Designing a minibinder against a MerR-type protein

The binder covers a broad, mostly helical surface of an HTH MerR-type domain-containing protein from Lacticaseibacillus nasuensis. Hydrophobic patches lie among charged side chains, and the surface continues onto loops and strands toward the target's C-terminus.

The target sequence, which may be one domain of the protein, is: MDRRFTEKLQDLDLSMGIGETSRVTGASQAQIRYWEKKGIITSFRREDGGNKRFNLNNVATIIFVQTMVEEGYTLAKAAALARQRLAQHDVIKHFIRERLQEYDETGTGVRANLGPLANDPGYDVVATIGEHVTIEKVKRAQEKG

The starting design, a helical minibinder of 89 residues, is: MARFSRLFKVVLEYMLANPELRKIFNDPESLRLAEEAARIDDPEERLDLVTELAMRNKPFFMLMVDFIPPFPDIFGRNKPRVLRKRAAR

In silico complex, binder last:
Amino acid sequence: MDRRFTEKLQDLDLSMGIGETSRVTGASQAQIRYWEKKGIITSFRREDGGNKRFNLNNVATIIFVQTMVEEGYTLAKAAALARQRLAQHDVIKHFIRERLQEYDETGTGVRANLGPLANDPGYDVVATIGEHVTIEKVKRAQEKG
Amino acid sequence: MARFSRLFKVVLEYMLANPELRKIFNDPESLRLAEEAARIDDPEERLDLVTELAMRNKPFFMLMVDFIPPFPDIFGRNKPRVLRKRAAR
């Protein structure tokens, strides 16, 4: 799978309206509107117009905030934790998008090629991901065209 | 867990109904896993099927990475059950 295919996936409109967001999360539409007003989530509208849309990050954030509030956190604390986790997630996304070149199912999990070492570019970093994760430096068998 | 399982059900139903997104399931086993995960009622079994799908299908894995923040409810301290089951072989 190459980088261009992954970039095309990012252009796909994986979103839902407020009604479906409410059904999935269990949050009322009024709660969702209130949390948007507070800046906890940010909806959008498609270019062709229509009602507000919520992407999957919005929906996951609503689920997180609702869970934390149910466990006794204030909304302000739940929102702050959600922002921290979204920022951490952005870092993880950037790493995976930049480095994940090969990804193959094995009998026990996944083998992932994470690309070249900066200071030893003839070698790749390869992770074997099963119940445990191991990482190896693997010499690249490269043919020049 | 039950809320994230429900999220995956809705996501998979949407992907299966949309011709452009359905193409992501580009082999028979990926399509079978997606359809079963969308159909099954048990939230834990659905998450197991989603994990198997993500292991098999890189495009679906990348969607999970892009959109599912590492919140405790779904990614707590526990290893995915499917990875443990496979390792026991």

All structures and outcomes here are computed, so any change in binding is a prediction and not a measurement.

At the start, the binder's first helix lies against target Val24, Val59, Ala60 and Ile63. Its fifth helix meets target Ile96, Leu100 and Tyr103, and its sixth reaches target Gly130 and Glu131. Each candidate carries substitutions in the running best, initially the starting design, and is compared with it.

1. R6L/F61W sends computed binding far down. In the first helix, binder Leu6 still rests on target Val24 but cannot make arginine's hydrogen bond to that residue's backbone. In the fifth, binder Phe61 sits against target Leu100 and Tyr103, whereas the larger tryptophan only grazes Tyr103. The salt bridge from binder Arg56 to target Glu105 also goes. Either substitution could be responsible, and neither is kept.

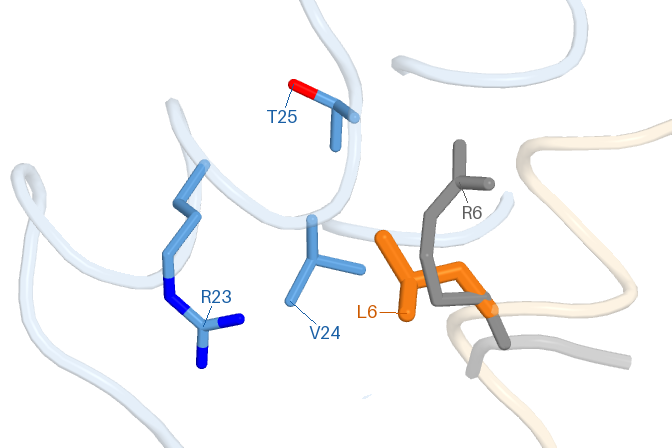
R6L beside target Arg23, Val24 and Thr25, with the old side chain gray, the new one orange and target residues blue. Dashes in these pictures mark polar contacts in a single prediction; the text follows the consensus of the predictions, so the two can differ.

2. R6E/P72L ranks far worse than the starting design. Binder Glu6 touches target Val24 but, having no side-chain donor, loses the backbone hydrogen bond. In the sixth helix, binder Pro72 only brushes target Arg85, and leucine finds no lasting partner. Binder Lys79 also lets go of target Glu131. Both replacements of Arg6 remove the same hydrogen bond, which suggests that it matters, although neither is tested alone.

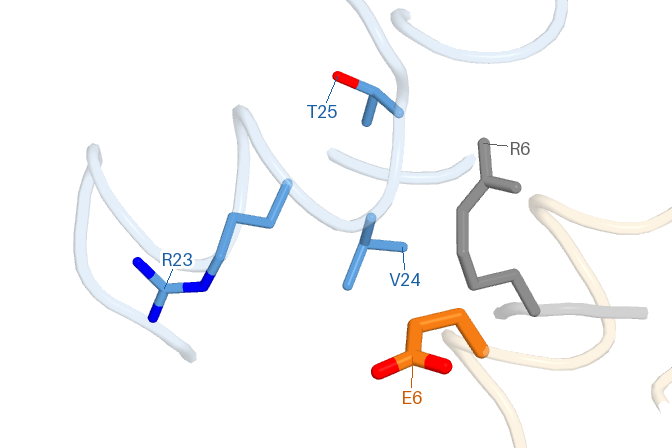
R6E with target Arg23, Val24 and Thr25.

3. With L83A, computed binding goes down. Binder Leu83, in the sixth helix, lies against target Gly130, while alanine makes no stable contact, and binder Lys79 loses its hold on target Glu131. Glycine leaves the backbone exposed for a nonpolar side chain to cover, so leucine plausibly helps to seat this end of the binder.

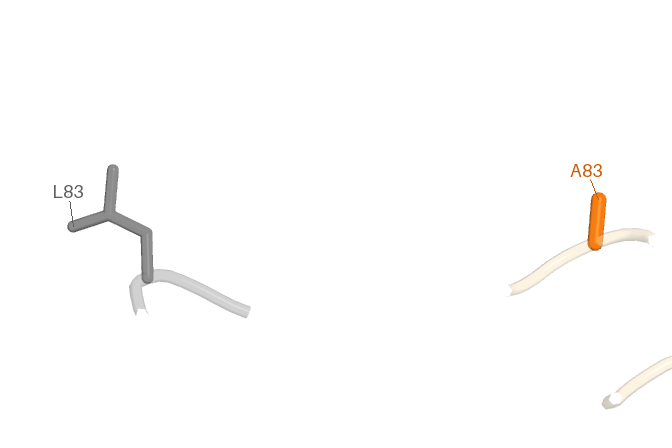
L83A, with the old binder laid onto the new pose and no target residue near enough to draw.

4. F61L on its own ranks far worse. Binder Leu61 keeps target Tyr103 but no longer reaches Leu100, and binder Lys58 loses its hydrogen bond to the backbone of target Gln101. Leucine is hydrophobic like phenylalanine, but shorter and not flat. We can infer that reach or shape matters here, beyond hydrophobicity alone.

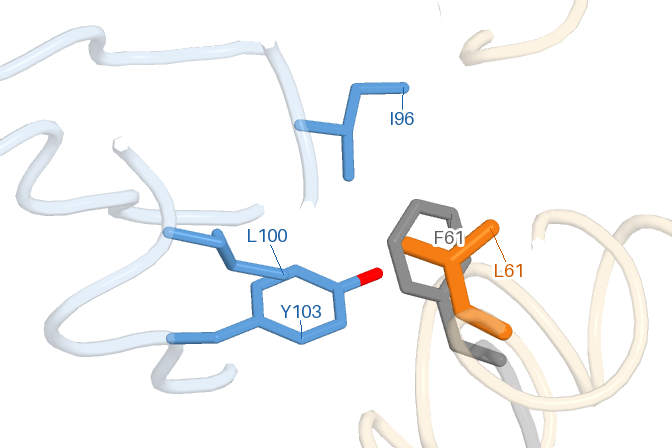
F61L with target Ile96, Leu100 and Tyr103.

5. A87M leaves computed binding about where it was. Near the binder's C-terminus, Ala87 touches target Glu131, but methionine settles on nothing. Binder Arg56 meanwhile fits more closely against target Glu105. The alanine contact seems to contribute little, and the starting design remains the running best.

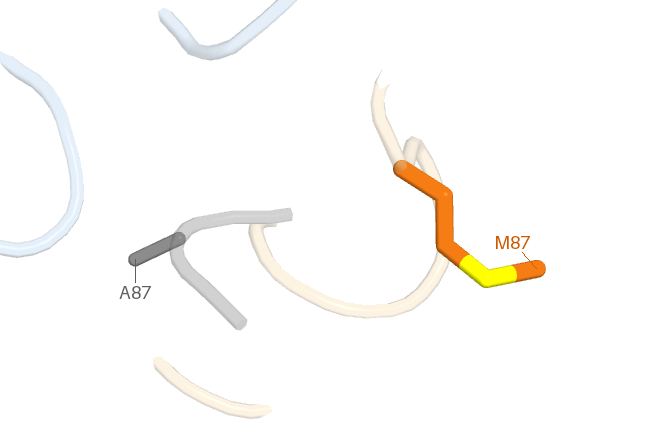
A87M, with the old binder overlaid on the new pose and no target residue within drawing range.

6. K58L lowers computed binding. In the fifth helix, binder Lys58 lays its long chain against target Leu100 and Tyr103 and donates a hydrogen bond to the backbone of Gln101. Leucine retains only Tyr103, and binder Phe61 loses its own contact with that tyrosine. The site appears to suit a side chain with a nonpolar stem and a polar tip.

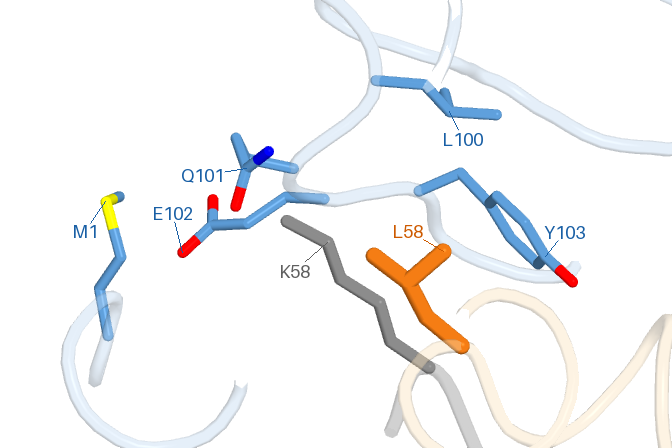
K58L with target Met1, Leu100, Gln101, Glu102 and Tyr103.

7. P59F/F61R ranks far worse than the running best. In the fifth helix, binder Pro59 touches target Met1 and Phe5, whereas phenylalanine touches only Met1. Binder Arg61 gives up target Leu100 but lies against Tyr103 and hydrogen-bonds to it. Binder Lys58 gains a salt bridge to target Glu102, while the binder's fourth helix loses contacts with target Tyr103, Glu105 and Val110. Removing proline may disturb the local backbone, but the two effects cannot be separated.

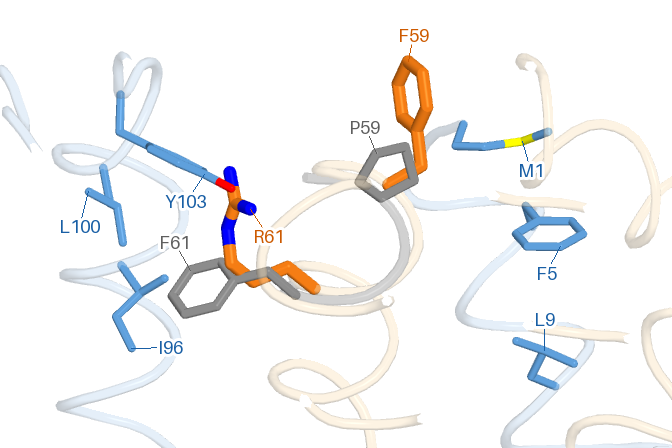
P59F/F61R with target Met1, Phe5, Leu9, Ile96, Leu100 and Tyr103.

8. L83K brings a large drop in computed binding. Binder Lys83 does not reproduce leucine's contact with target Gly130, and the whole pose shifts. Binder Asp66 swaps its salt bridge from target Arg97 to Lys93, while binder Phe4 and Val65 lose target Ala60 and Ile96, respectively. Taken with L83A, this suggests that the position needs both some size and a nonpolar surface.

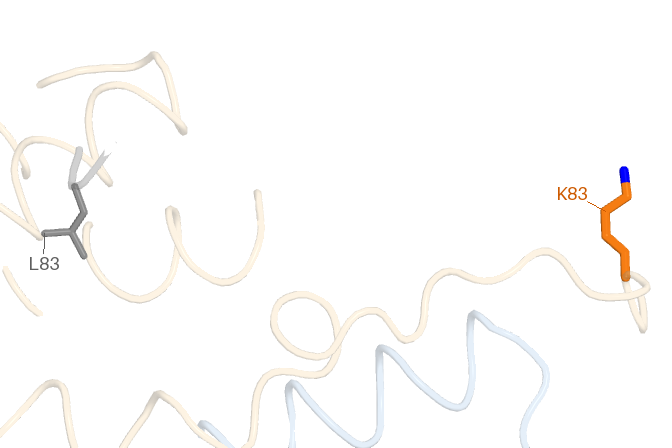
L83K, with the old binder placed on the new pose and no target residue close enough to show.

9. With Y14K/F61R, computed binding goes up. In the first helix, binder Tyr14 hydrogen-bonds to the backbone of target Asp13 and touches Leu14. Lysine gives up that bond, keeps target Leu14 and forms a salt bridge with Glu20, despite the like charge of target Arg53 nearby. Binder Arg61 loses target Leu100 but lies against Tyr103 and hydrogen-bonds to the backbone of Gln101. Arginine's length and flat polar tip may let it replace phenylalanine where leucine cannot. Its opposite outcome in candidate 7 comes with a different partner, so neither substitution earns the credit alone. Both enter the running best.

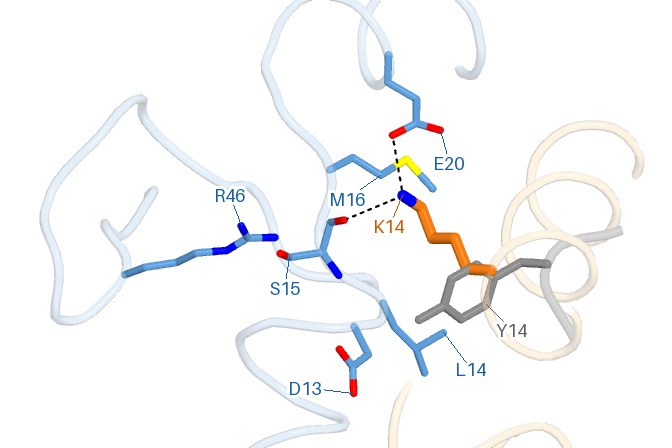
Y14K with target Asp13, Leu14, Ser15, Met16, Glu20 and Arg46.

10. D66E ranks about the same as the new running best. In the fifth helix, binder Glu66 keeps aspartate's salt bridge to target Arg97, adds one to Lys93 and touches Thr6. The longer acid also approaches target Glu7, and binder Leu63 loses target Leu14. Attraction and repulsion may roughly cancel, and aspartate stays.

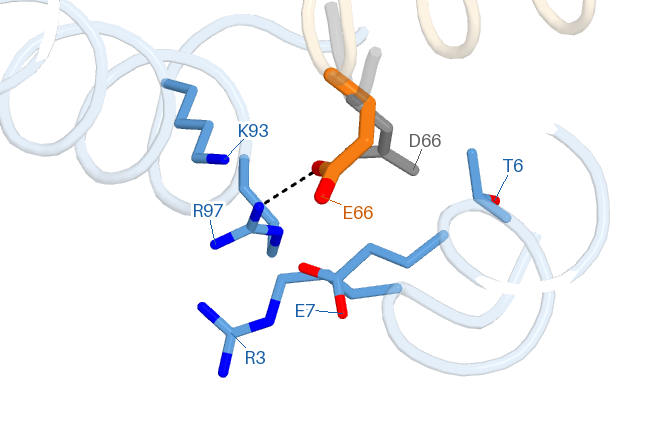
D66E with target Arg3, Thr6, Glu7, Lys93 and Arg97.

11. R3S makes little difference to computed binding. At the start of the first helix, binder Arg3 touches target Thr25 and Ile63, hydrogen-bonds to the Thr25 backbone and pairs with Glu70. Serine keeps only Ile63. The contacts do not explain why so much can be lost so cheaply, and the substitution is not carried forward.

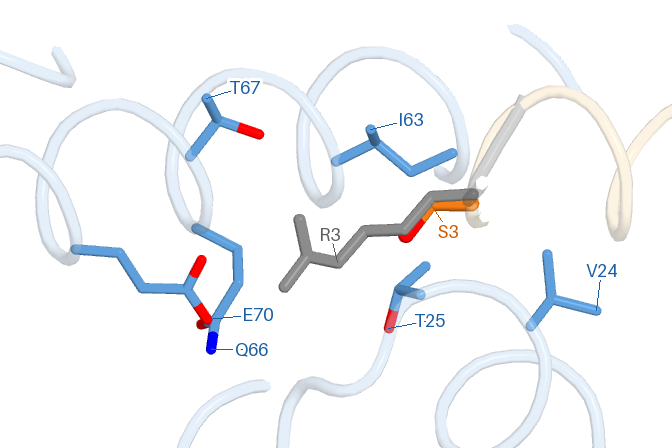
R3S with target Val24, Thr25, Ile63, Gln66, Thr67 and Glu70.

12. F67N ranks better. At the end of the fifth helix, binder Phe67 lies against target Leu9, Gln10 and Leu56. Asparagine gives up Leu9, keeps the others and hydrogen-bonds to Gln10, while its backbone bonds to that of target Asn57. Binder Met62 also gains contact with target Ile96. A small amide probably suits this partly polar spot and may let the two backbones approach. Asn67 joins the running best.

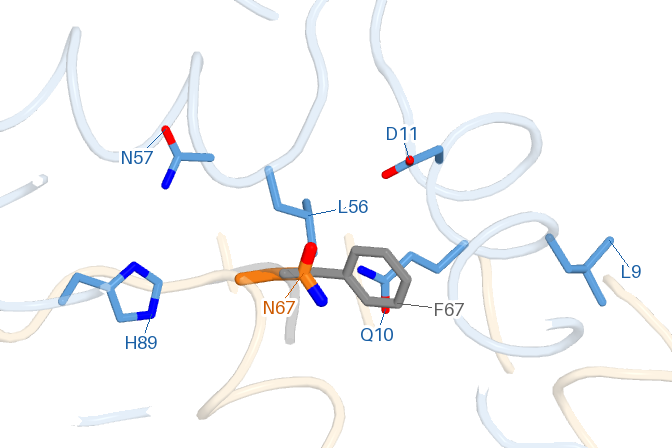
F67N with target Leu9, Gln10, Asp11, Leu56, Asn57 and His89.

13. After P70T, computed binding is essentially level. At the start of the sixth helix, binder Pro70 rests on target His89 and Ile92, whereas threonine meets Arg85. Binder Asp73 gains a salt bridge to that arginine, and binder Pro69 and Pro72 make new contacts with target His89, but binder Phe71 leaves target Ala60 and Phe64. This looks like an even exchange, and proline is retained.

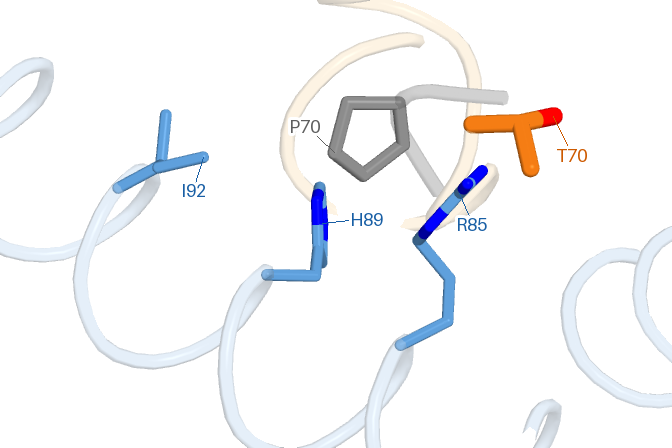
P70T with target Arg85, His89 and Ile92.

14. A54V/R86K ranks alongside the running best. In the fourth helix, binder residue 54 only skims target Tyr103, whether it is alanine or valine. In the sixth, binder Arg86 has no stable partner in the running best, while lysine pairs with target Glu131. A salt bridge at the edge of an interface may gain little over contact with water. Neither substitution is adopted.

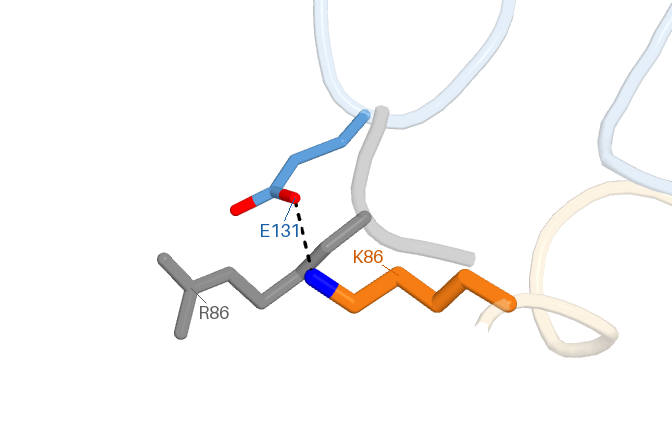
R86K beside target Glu131, with the old binder laid onto the new pose.

15. K79F raises computed binding. By now binder Lys79, in the sixth helix, holds no persistent contact, and phenylalanine settles against target Ile129 and Gly130. Binder Met55 also trades target Tyr103 for Glu105 and Val110. The likely benefit is that the ring covers a nonpolar patch that the charged lysine leaves unused. Phe79 is carried forward.

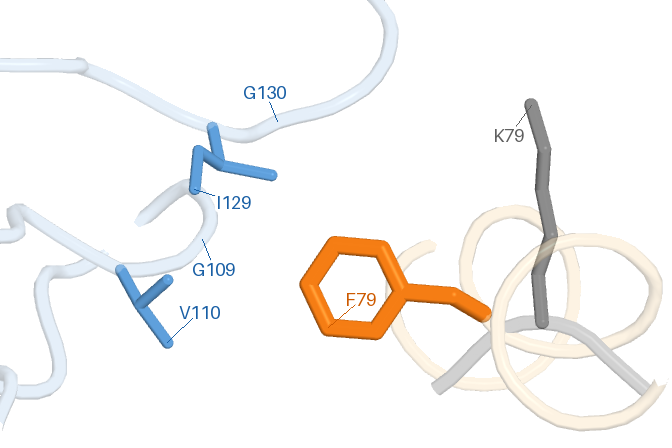
K79F with target Gly109, Val110, Ile129 and Gly130.

16. N18Y/E20S produces no clear change in computed binding. In the loop after the first helix, binder Asn18 hydrogen-bonds to target Asp13, whereas tyrosine simply leans on it. In the second helix, binder Glu20 has no steady partner, and serine scarcely reaches Asp13. Binder Lys14 gains a hydrogen bond to the backbone of target Ser15, while binder Asp73 loses its salt bridge to target Arg85. These changes seem to balance, and the running best stands.

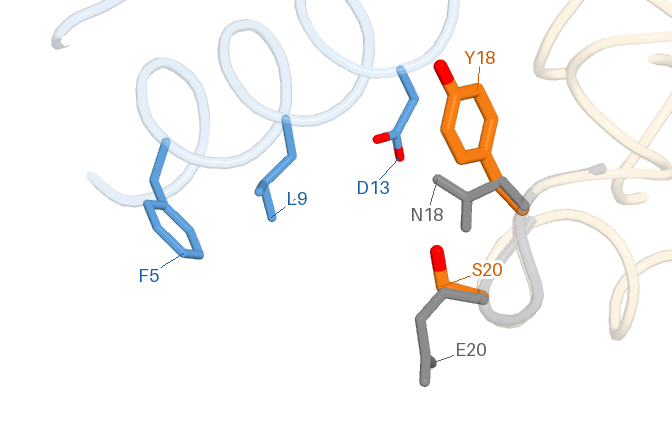
N18Y/E20S with target Phe5, Leu9 and Asp13.

17. L63Q also ranks about the same. In the fifth helix, binder Leu63 only brushes target Leu14, and glutamine makes similarly light contact with target Thr6, Gln10 and Leu14. Neither side chain engages firmly, which may explain the tolerance, and leucine stays.

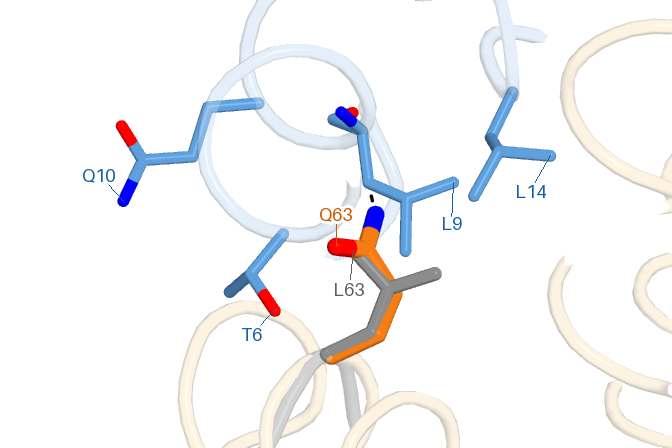
L63Q with target Thr6, Leu9, Gln10 and Leu14.

The overall best is candidate 15, which carries Y14K/F61R/F67N/K79F. It has a confidently predicted interface and ranks far better than the starting design.

Its sequence is: MARFSRLFKVVLEKMLANPELRKIFNDPESLRLAEEAARIDDPEERLDLVTELAMRNKPFRMLMVDNIPPFPDIFGRNFPRVLRKRAAR

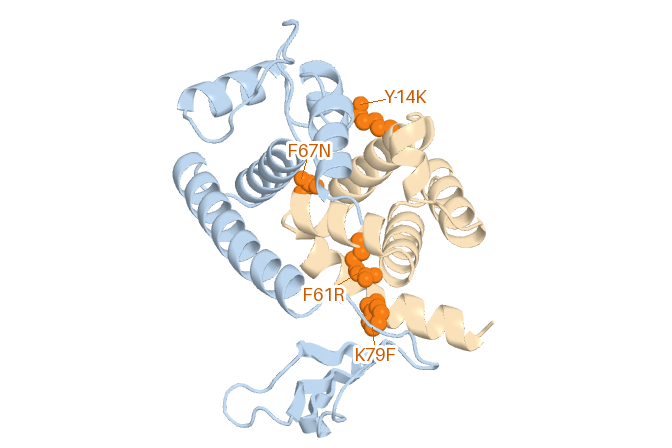
The final complex, with the target pale blue, the binder pale orange and the side chains that differ from the start as orange spheres.

What does this target want from a binder? Along the first helix, the modelled interface rests on hydrophobic binder Phe4, Leu7, Val10 and Val11, which cover target Val24, Leu56, Val59, Ala60 and Ile63. These positions, like binder Met62 and Val65 on target Ile96, are never varied, so their importance is inferred from structure alone.

In the middle of the interface, the predictions favor long side chains with hydrogen-bonding tips near target Gln101, Glu102 and Tyr103: binder Lys58, and Arg61 when paired with Lys14, which faces target Glu20. They favor a small amide at binder position 67, beside target Leu56 and Asn57, and accept either acid at 66, opposite target Arg97. Over target Ile129 and Gly130, they favor substantial nonpolar side chains, binder Phe79 and Leu83.

The predictions argue against leucine at binder position 58 or 61 and against alanine or lysine at 83. Replacing binder Arg6 or Pro59, or introducing Trp61 or Leu72, also looks risky, although that evidence comes only from paired substitutions. Extra salt bridges alone do not reliably raise computed binding.